Mutations in a minibinder against a Rhodobacterales Tat pathway signal sequence domain protein

The surface that the binder covers is a stretch of β-strands on a Tat pathway signal sequence domain protein from Rhodobacterales. It is largely hydrophobic, with charged side chains among the valines and leucines. The binder, 64 residues long, meets it mainly with strands of its own.

Target sequence, possibly one domain of the protein: MRAPRLRLACLATALGFGTLAGQALAQEAEEPASTALFVELNTLSPLEGGCRLTFMATNALGTDVEQLVLETVLMTTEGKVDRLTLFDLRELPANRPRVRQFDVSGLACDALGRVLINGIDTCTGEGLDREACSDRLDLSTRAGVEVIG

Starting binder: MSKIIEIDGYIVKLTTLDFDGKTYVFANARRKDSKEPILSNPSYVGDTEEDAIELAKKNYIYRQ

Folding the sequences together gives this model.
């Protein structure tokens, strides 16, 4: 925990200016500065005969990712393993969020129960390889379907 | 957790997943002389390597 000591930060508010709302919560992010490759399952959109998965990827590694390809297992709401496939997130420039979409045929969005990132198939860039990227992969979801890995 | 075998001019990649106390095997095949990424092809899921291979044979390699 190397929180920024200067207050910065967090200021917050300081900084609080509006103490009125009063909550001292202005707030700080207490987490360490992250060098991570953030991949969030953002939205599921029904398609005829399938489901479109929308991911938001934010590369905070400090260097550009030239290509990121995820080996991914899809699981149904009933716990059945459905398929192993690749999601090619393409290039992810440093600190620039990208939206990547993948159409999955033969599986309705409400039948998708979990997404397992089984590994990294490809991760390229200066100083990068699969292990370096895998060690820093940070998965999340806001689509109501768990992403694990 | 993967290995490659060859069946009749096809390469078959077998990927094993141990998850929630259960083992799954995925078989993905491509023609030996193709350059396509093998995991872009359909995967066939079985409880064992033998089951996954038989599904890949039936539904991909010998599907005619």
């Amino acid at each position: 925990m190397r929180a920024p000591r200067l207050r910065l930060a967090c200021l917050a508010t300081a900084l609080g200016f509006g103490t009125l709302a009063g909550q001292a919560l202005a707030q700080e992010a207490e987490e360490p500065a992250s060098t991570a490759l953030f991949v969030e399952l953002n939205t599921l959109s029904p398609l005829e005969g399938g489901c479109r998965l929308t991911f938001m990827a934010t590369n905070a590694l400090g260097t550009d990712v030239e290509q990121l390809v995820l080996e991914t297992v899809l699981m149904t709401t009933e716990g059945k393993v459905d398929r192993l496939t690749l999601f090619d997130l393409r290039e992810l420039p440093a600190n620039r969020p990208r939206v990547r979409q993948f159409d999955v045929s033969g599986l309705a969005c409400d039948a998708l129960g979990r997404v397992l990132i089984n590994g990294i198939d490809t991760c390229t860039g200066e100083g990068l390889d699969r292990e370096a990227c895998s060690d820093r992969l940070d998965l999340s979801t806001r689509a109501g379907v768990e992403v694990i890995g | 957790m993967s290995k490659i075998i060859e069946i009749d001019g096809y390469i078959v990649k077998l990927t094993t997943l141990d998850f929630d106390g259960k083992t799954y095997v995925f078989a993905n095949a491509r023609r030996k002389d193709s350059k396509e990424p093998i995991l872009s092809n359909p995967s066939y899921v079985g409880d064992t390597e033998e089951d996954a291979i038989e599904l890949a044979k039936k539904n991909y390699i010998y599907r005619q």

All structures and effects on binding described here are computed, and none is measured in a laboratory. Each trial mutates the reference, meaning the best design so far, and is compared with it.

Trial 1. The binder takes isoleucine in place of Leu17, a strand residue resting on the target's Val73 and Leu116. Once this mutation is in the sequence, predicted affinity is lower. Ile17 touches the target's Asn118 instead, and the salt bridge from binder Asp20 to target Arg114 disappears. Branching closer to the backbone probably spoils the hydrophobic fit. The starting design remains the reference.

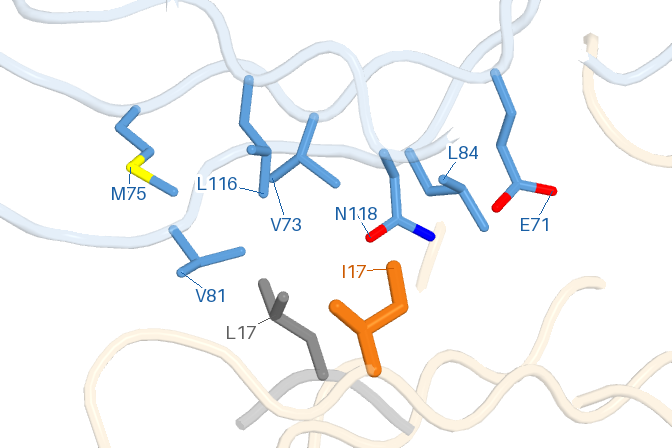
Isoleucine in place of Leu17 near target Val73, Leu116 and Asn118, with the old side chain gray, the new one orange and target residues blue. Dashes in these pictures mark polar contacts in a single prediction; a bond that most other predictions lack is treated as absent in the text.

Trial 2. Threonine goes in place of binder Ser43, a strand residue hydrogen-bonded to the backbone of target Leu84. Once it is introduced, the modelled interaction weakens, and the binder cannot be placed reliably. Threonine keeps a hydroxyl, so its extra methyl may crowd a close approach to the target's backbone. Ser43 stays.

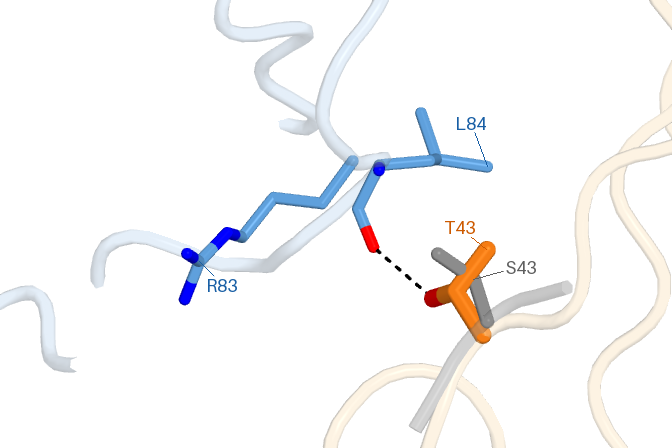
Threonine in place of Ser43, with target Arg83 and Leu84.

Trial 3. The mutation is methionine in place of binder Tyr24, whose ring lies against target Val81 from a strand. Methionine here is predicted to disfavor binding. The complex has no dependable geometry, but a flexible chain plausibly covers the valine less well than a flat ring. Tyr24 is retained.

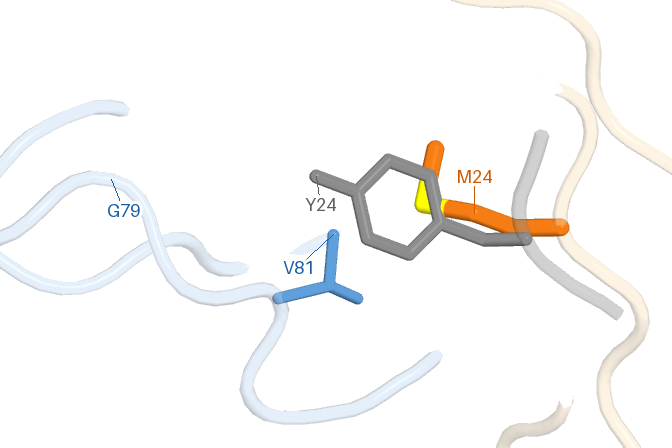
Methionine in place of Tyr24, with target Gly79 and Val81.

Trial 4. The binder carries tyrosine in place of Phe26, a strand residue nestled among the target's Val73, Val81, Arg83 and Leu84. Under this variant, interaction is expected to be strongly disfavored, and the binder's position becomes uncertain. The only addition is a hydroxyl, which may lack room or a polar partner in this mostly nonpolar site. The reference stands.

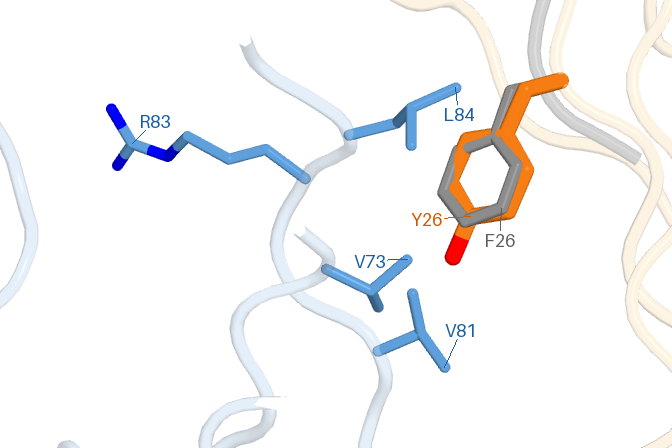
Tyrosine in place of Phe26, with target Val73, Val81, Arg83 and Leu84.

Trial 5. The binder receives leucine in place of Phe19, leucine in place of Phe26 and tyrosine in place of Val45. From its strand, Phe19 contacts the target's Met75, Arg114 and Ile148; Phe26 occupies the site beside Val73, while Val45 only grazes Val81 and Asp82. Bottom line: much poorer predicted binding, with no trustworthy arrangement of the chains. Losing both rings may leave hydrophobic surface uncovered, though the effects cannot be separated. None is kept.

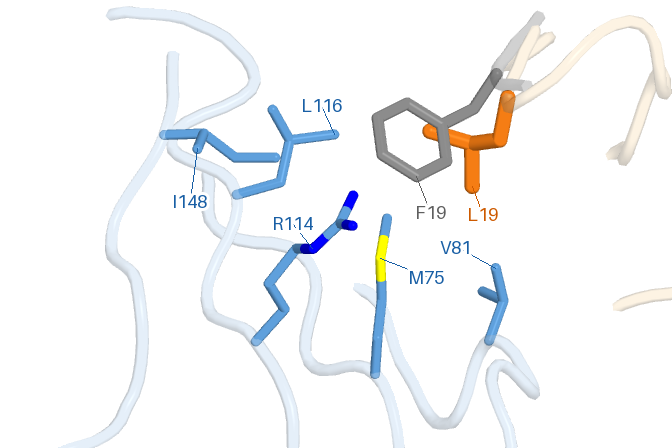
Leucine in place of Phe19, with the variant laid onto the earlier design's pose near target Met75, Arg114 and Ile148.

Trial 6. Tryptophan goes in place of binder Phe26, the ring between target Val73, Val81, Arg83 and Leu84. With it in the sequence, computed affinity is far lower, and no convincing complex forms. The larger indole probably overfills the space, so Phe26 stays.

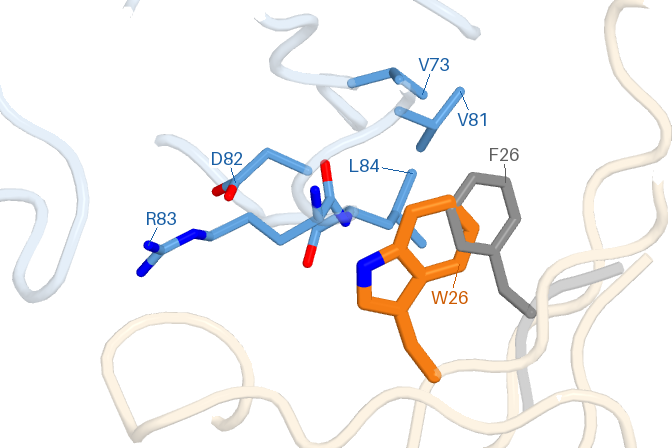
Tryptophan in place of Phe26, with target Val73, Val81, Arg83 and Leu84.

Trial 7. This binder combines arginine in place of Phe19, tryptophan in place of Phe26 and threonine in place of Leu39. The rings cover the target's Met75 and Val73 patches, and Leu39 reaches from a loop to target Glu71, Leu84 and Leu86. Once these are introduced, the predicted interaction weakens sharply and the docking is unreliable. Trp26 alone already causes a large loss, so little can be concluded about the others. The set is dropped.

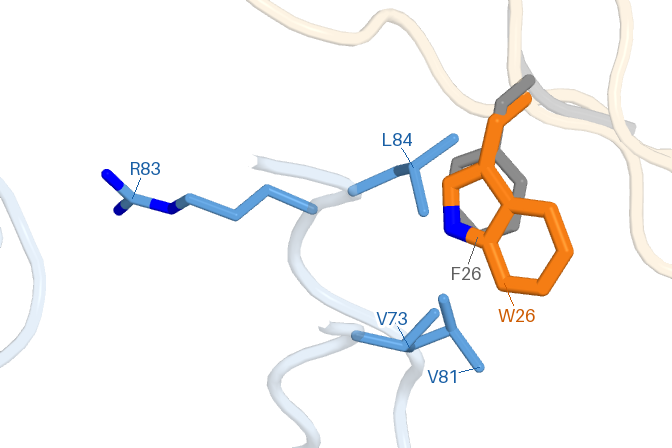
Tryptophan in place of Phe26, with the variant laid onto the earlier design's pose beside target Val73, Val81, Arg83 and Leu84.

Trial 8. Next comes methionine in place of binder Phe26, again the residue against target Val73, Val81, Arg83 and Leu84. Methionine at this position strongly disfavors modelled binding and leaves the placement in doubt. Taken with the tyrosine and tryptophan results, this suggests that the site needs phenylalanine's shape as well as its hydrophobicity. The reference is unchanged.

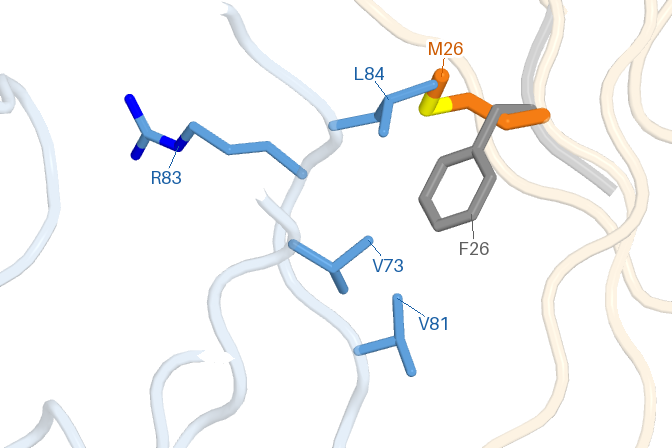
Methionine in place of Phe26, with the variant laid onto the earlier design's pose beside target Val73, Val81, Arg83 and Leu84.

Trial 9. The binder has histidine in place of Ser43, the hydrogen-bond partner of the target's Leu84 backbone. Under this variant, interaction is predicted to be disfavored, and the new contacts cannot be established. Histidine, like threonine, can hydrogen-bond but is bulkier than serine, which again suggests limited room. Serine is retained.

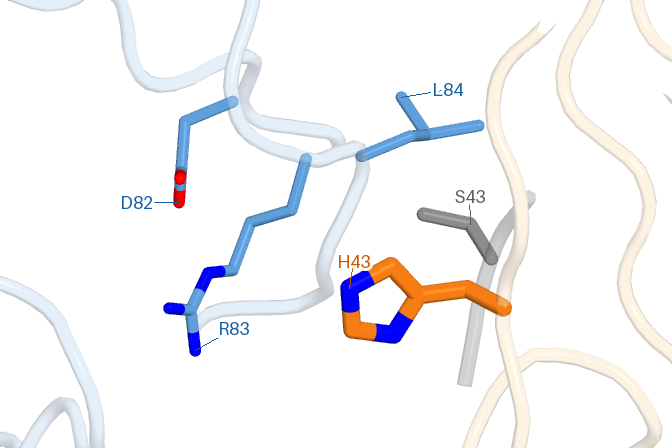
Histidine in place of Ser43, with target Asp82, Arg83 and Leu84.

Trial 10. The binder mutations are isoleucine in place of Leu17, leucine in place of Phe19 and glycine in place of Pro37. Leu17 and Phe19 cover the target around Leu116 and Met75, while Pro37, in a loop, brushes target Leu86. Bottom line: poorer computed binding and an unresolved binding mode. Ile17 is unfavorable alone; the smaller Leu19 and more flexible Gly37 may or may not add to that. None is carried forward.

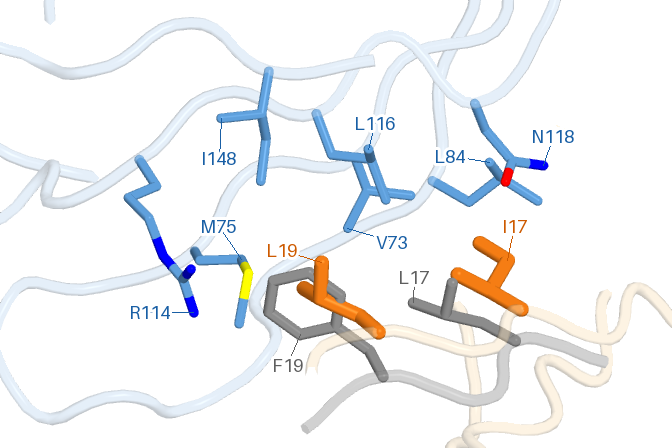
Isoleucine in place of Leu17 and leucine in place of Phe19, with target Val73, Met75, Arg114 and Leu116.

Trial 11. The binder takes tyrosine in place of Phe19, asparagine in place of Phe26 and alanine in place of Ser43. The old residues supply the rings against target Met75 and Val73 and the hydrogen bond to target Leu84. With these in the sequence, expected affinity is far lower, and no credible pose emerges. A polar Asn26 among nonpolar neighbors and the missing serine hydroxyl are both plausible causes, but neither is isolated. The reference holds.

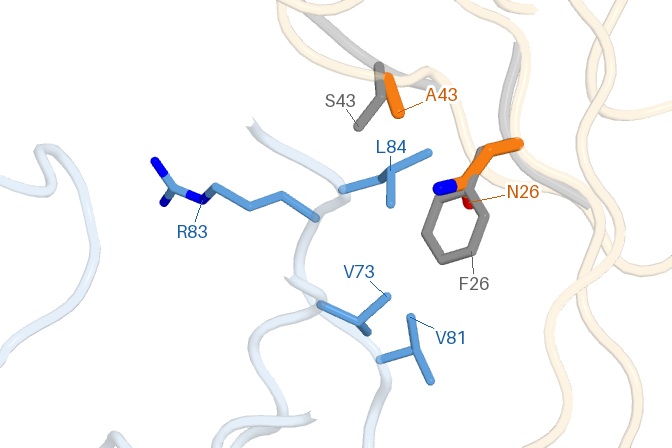
Asparagine in place of Phe26 and alanine in place of Ser43, with the variant laid onto the earlier design's pose near target Val73, Val81, Arg83 and Leu84.

Trial 12. Glutamate goes in place of binder Asp20, a loop residue salt-bridged to target Arg114. Once it is introduced, the predicted interaction strengthens. Glu20 keeps the bridge, while binder Ser43 gains contact with target Arg83 and binder Leu39 leaves target Glu71. The extra methylene may let the charges pair while the rest of the binder settles more comfortably. This design becomes the reference.

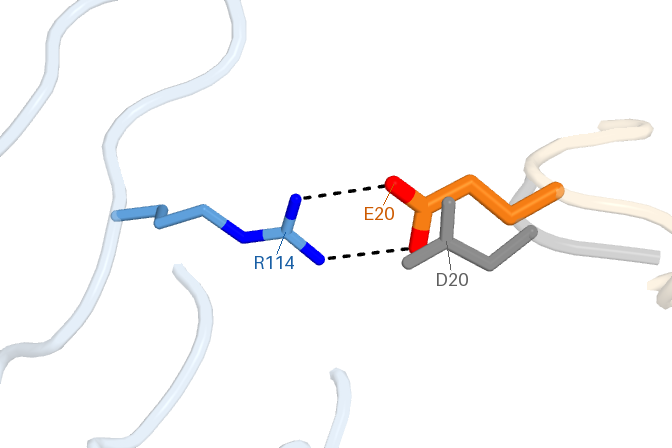
Glutamate in place of Asp20, with target Arg114.

Trial 13. The mutation is threonine in place of binder Leu39, which now touches target Leu84 and Leu86 and makes a backbone hydrogen bond to target Thr85. Threonine in this loop strongly favors predicted binding. Of those partners Thr39 keeps only Leu86, but binder Lys13 gains a salt bridge to target Asp121, and binder Asn28 hydrogen-bonds to the target's Leu84 backbone. The smaller residue seems to let these polar groups meet, a benefit presumably masked by the other mutations in trial 7. Thr39 joins Glu20 in the reference.

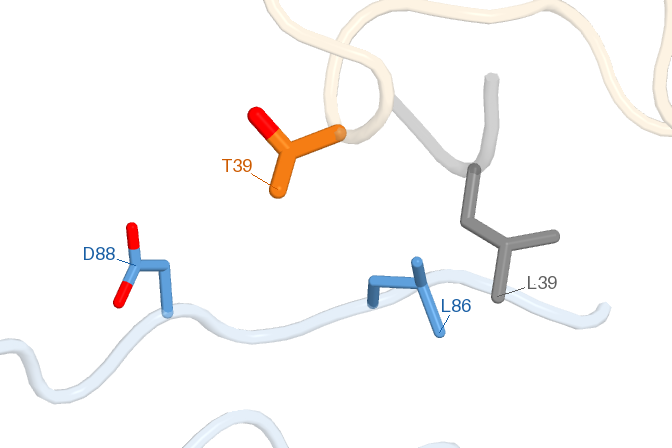
Threonine in place of Leu39, with the old binder laid onto the new pose beside target Leu86 and Asp88.

Trial 14. The binder carries lysine in place of Asn59, a helix residue with no persistent target contact. Under this variant, modelled interaction is essentially unaffected. Lys59 also stays clear of the target, which probably explains the result, although binder Thr39 picks up target Phe87. The reference keeps Asn59.

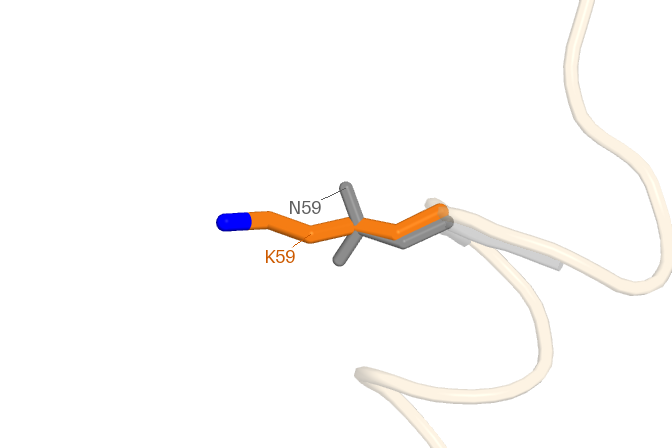
Lysine in place of Asn59, with no target residue close enough to be drawn.

Trial 15. Isoleucine goes in place of binder Phe19, which in this reference spans target Met75, Arg114, Leu116 and Ile148. Bottom line: poorer predicted binding. Ile19 meets target Val73 and Val81 instead, and binder Leu17 slips from target Val73 and Leu116 to Asn118, while binder Thr39 touches target Phe87. The shorter side chain apparently cannot reach the ring's partners and unsettles its neighbor too. Phe19 stays.

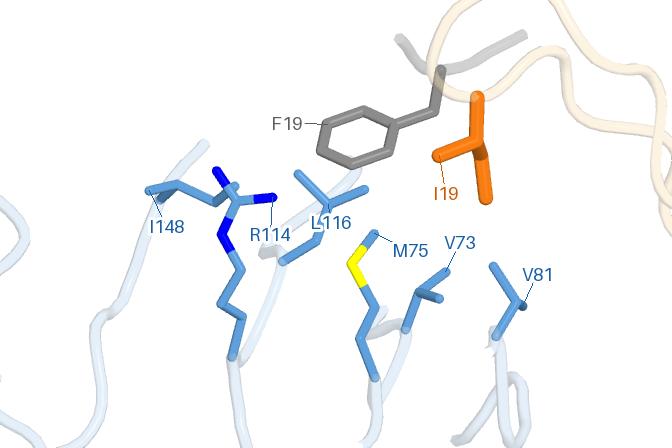
Isoleucine in place of Phe19, with target Val73, Met75, Val81, Arg114, Leu116 and Ile148.

Trial 16. The binder has valine in place of Glu36, a loop residue that makes no lasting contact with the target. Once valine is in the sequence, computed affinity is lower. Val36 makes none either, so the contacts do not explain the loss. The mutation is discarded.

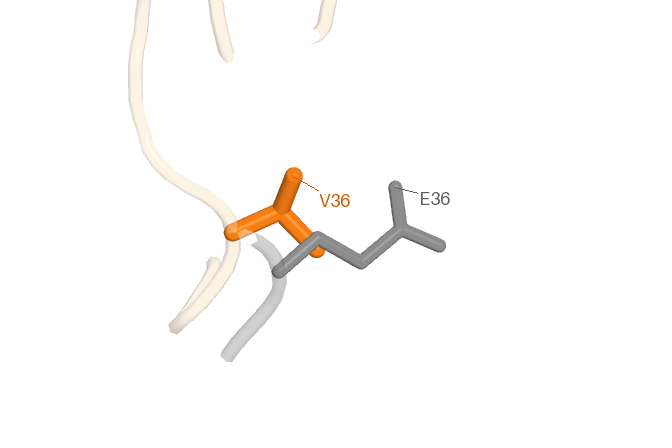
Valine in place of Glu36, with no target residue close enough to be drawn.

Trial 17. The mutation is isoleucine in place of binder Val45, a strand residue skimming target Val81, Asp82 and Arg83. Once it is introduced, the modelled interaction weakens. Ile45 rests more firmly on Val81, and binder Thr39 gains target Thr85, so added contact does not guarantee a gain and the cause is unclear. Val45 is retained.

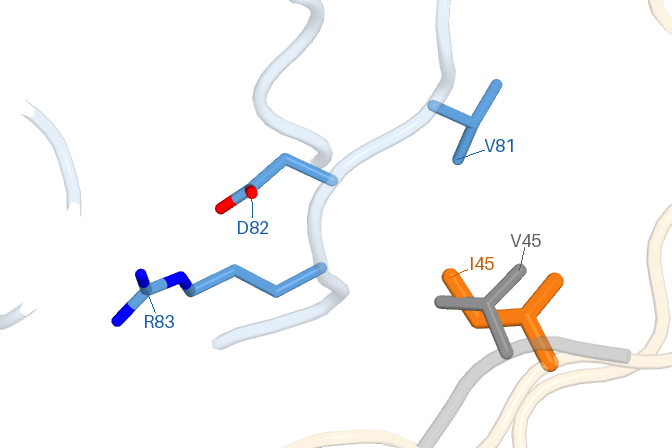
Isoleucine in place of Val45, with target Val81, Asp82 and Arg83.

Trial 18. Tyrosine in place of binder Phe26 is tried again, now alongside Glu20 and Thr39, with the old ring still against target Val73, Val81, Arg83 and Leu84. Tyrosine here is predicted to disfavor binding strongly, and the binder again has no reliable placement. The gains elsewhere apparently cannot offset a hydroxyl in this site. The reference stands.

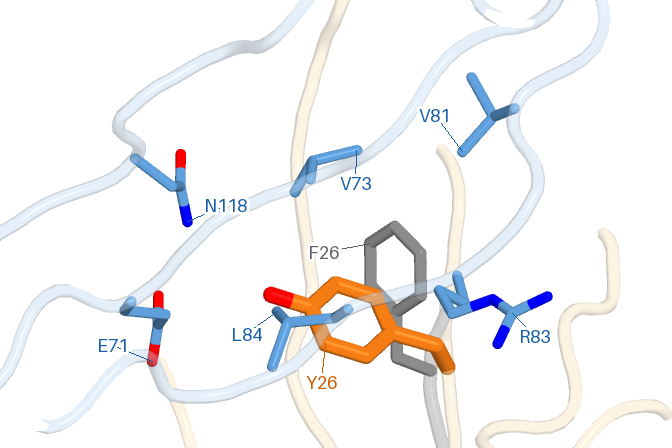
Tyrosine in place of Phe26, with the variant laid onto the earlier design's pose beside target Val73, Val81, Arg83 and Leu84.

Trial 19. The binder receives phenylalanine in place of Ile38, lysine in place of Asn59 and asparagine in place of Gln64. Ile38 lies against target Leu86 from a loop, while the other two have no regular target contact. Under this variant, interaction is predicted to be favored. Phe38 covers target Leu86 and Asp88, binder Thr39 moves from Leu86 to target Phe87 and Phe102, and binder Asn28 adds close contact with target Leu84. Lys59, neutral alone, and Asn64 remain off the interface. The broader ring is therefore a plausible contributor, though no variant isolates it. All three mutations are kept.

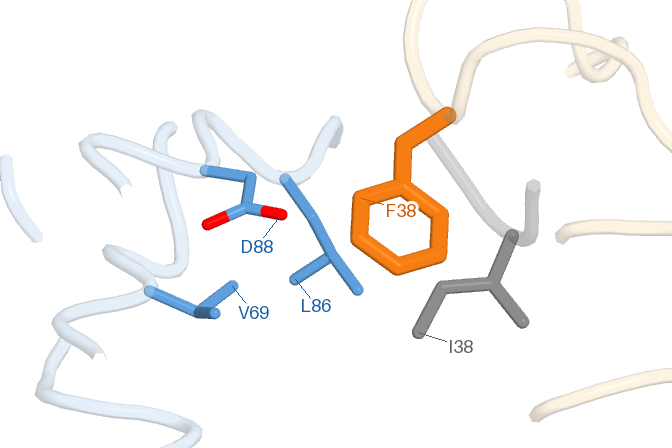
Phenylalanine in place of Ile38, with target Val69, Leu86 and Asp88.

This design, carrying Glu20, Phe38, Thr39, Lys59 and Asn64, is the best overall. Its predicted binding is far better than the starting binder's, and its interface is modelled with confidence.

Final binder: MSKIIEIDGYIVKLTTLDFEGKTYVFANARRKDSKEPFTSNPSYVGDTEEDAIELAKKKYIYRN

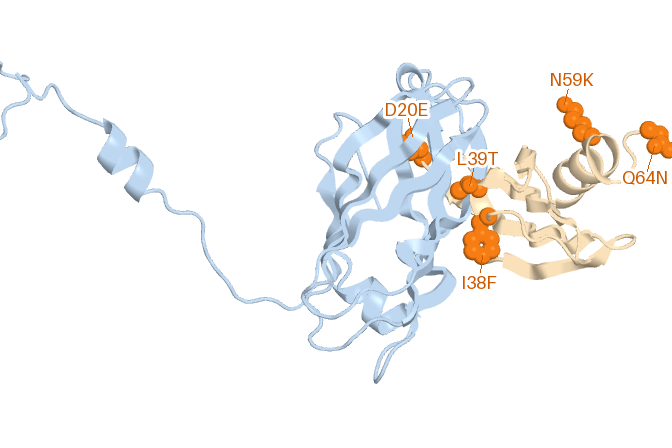
The whole final complex, with the target pale blue, the binder pale orange and side chains that differ from the start as orange spheres.

For this target, the predictions favor a closely fitted hydrophobic center. Binder position 26 needs phenylalanine against target Val73, Val81, Arg83 and Leu84. Around it, the preferred binder residues are leucine at 17 for target Val73 and Leu116, phenylalanine at 19 for target Met75 through to Ile148, and tyrosine at 24 for target Val81.

Polar contacts complete the modelled interface: binder Glu20 and Lys13 pair with target Arg114 and Asp121, while the small Ser43 and Asn28 of the binder bond to the target's Leu84 backbone. In the binder's loop, threonine is clearly favored over leucine at 39, and phenylalanine at 38 is supported only as part of a combination.

The predictions argue most strongly against replacing binder Phe26, even with a close relative. They also discourage isoleucine at binder positions 17, 19 or 45, methionine at 24, bulkier residues at 43 and, for reasons the interface does not reveal, valine at 36.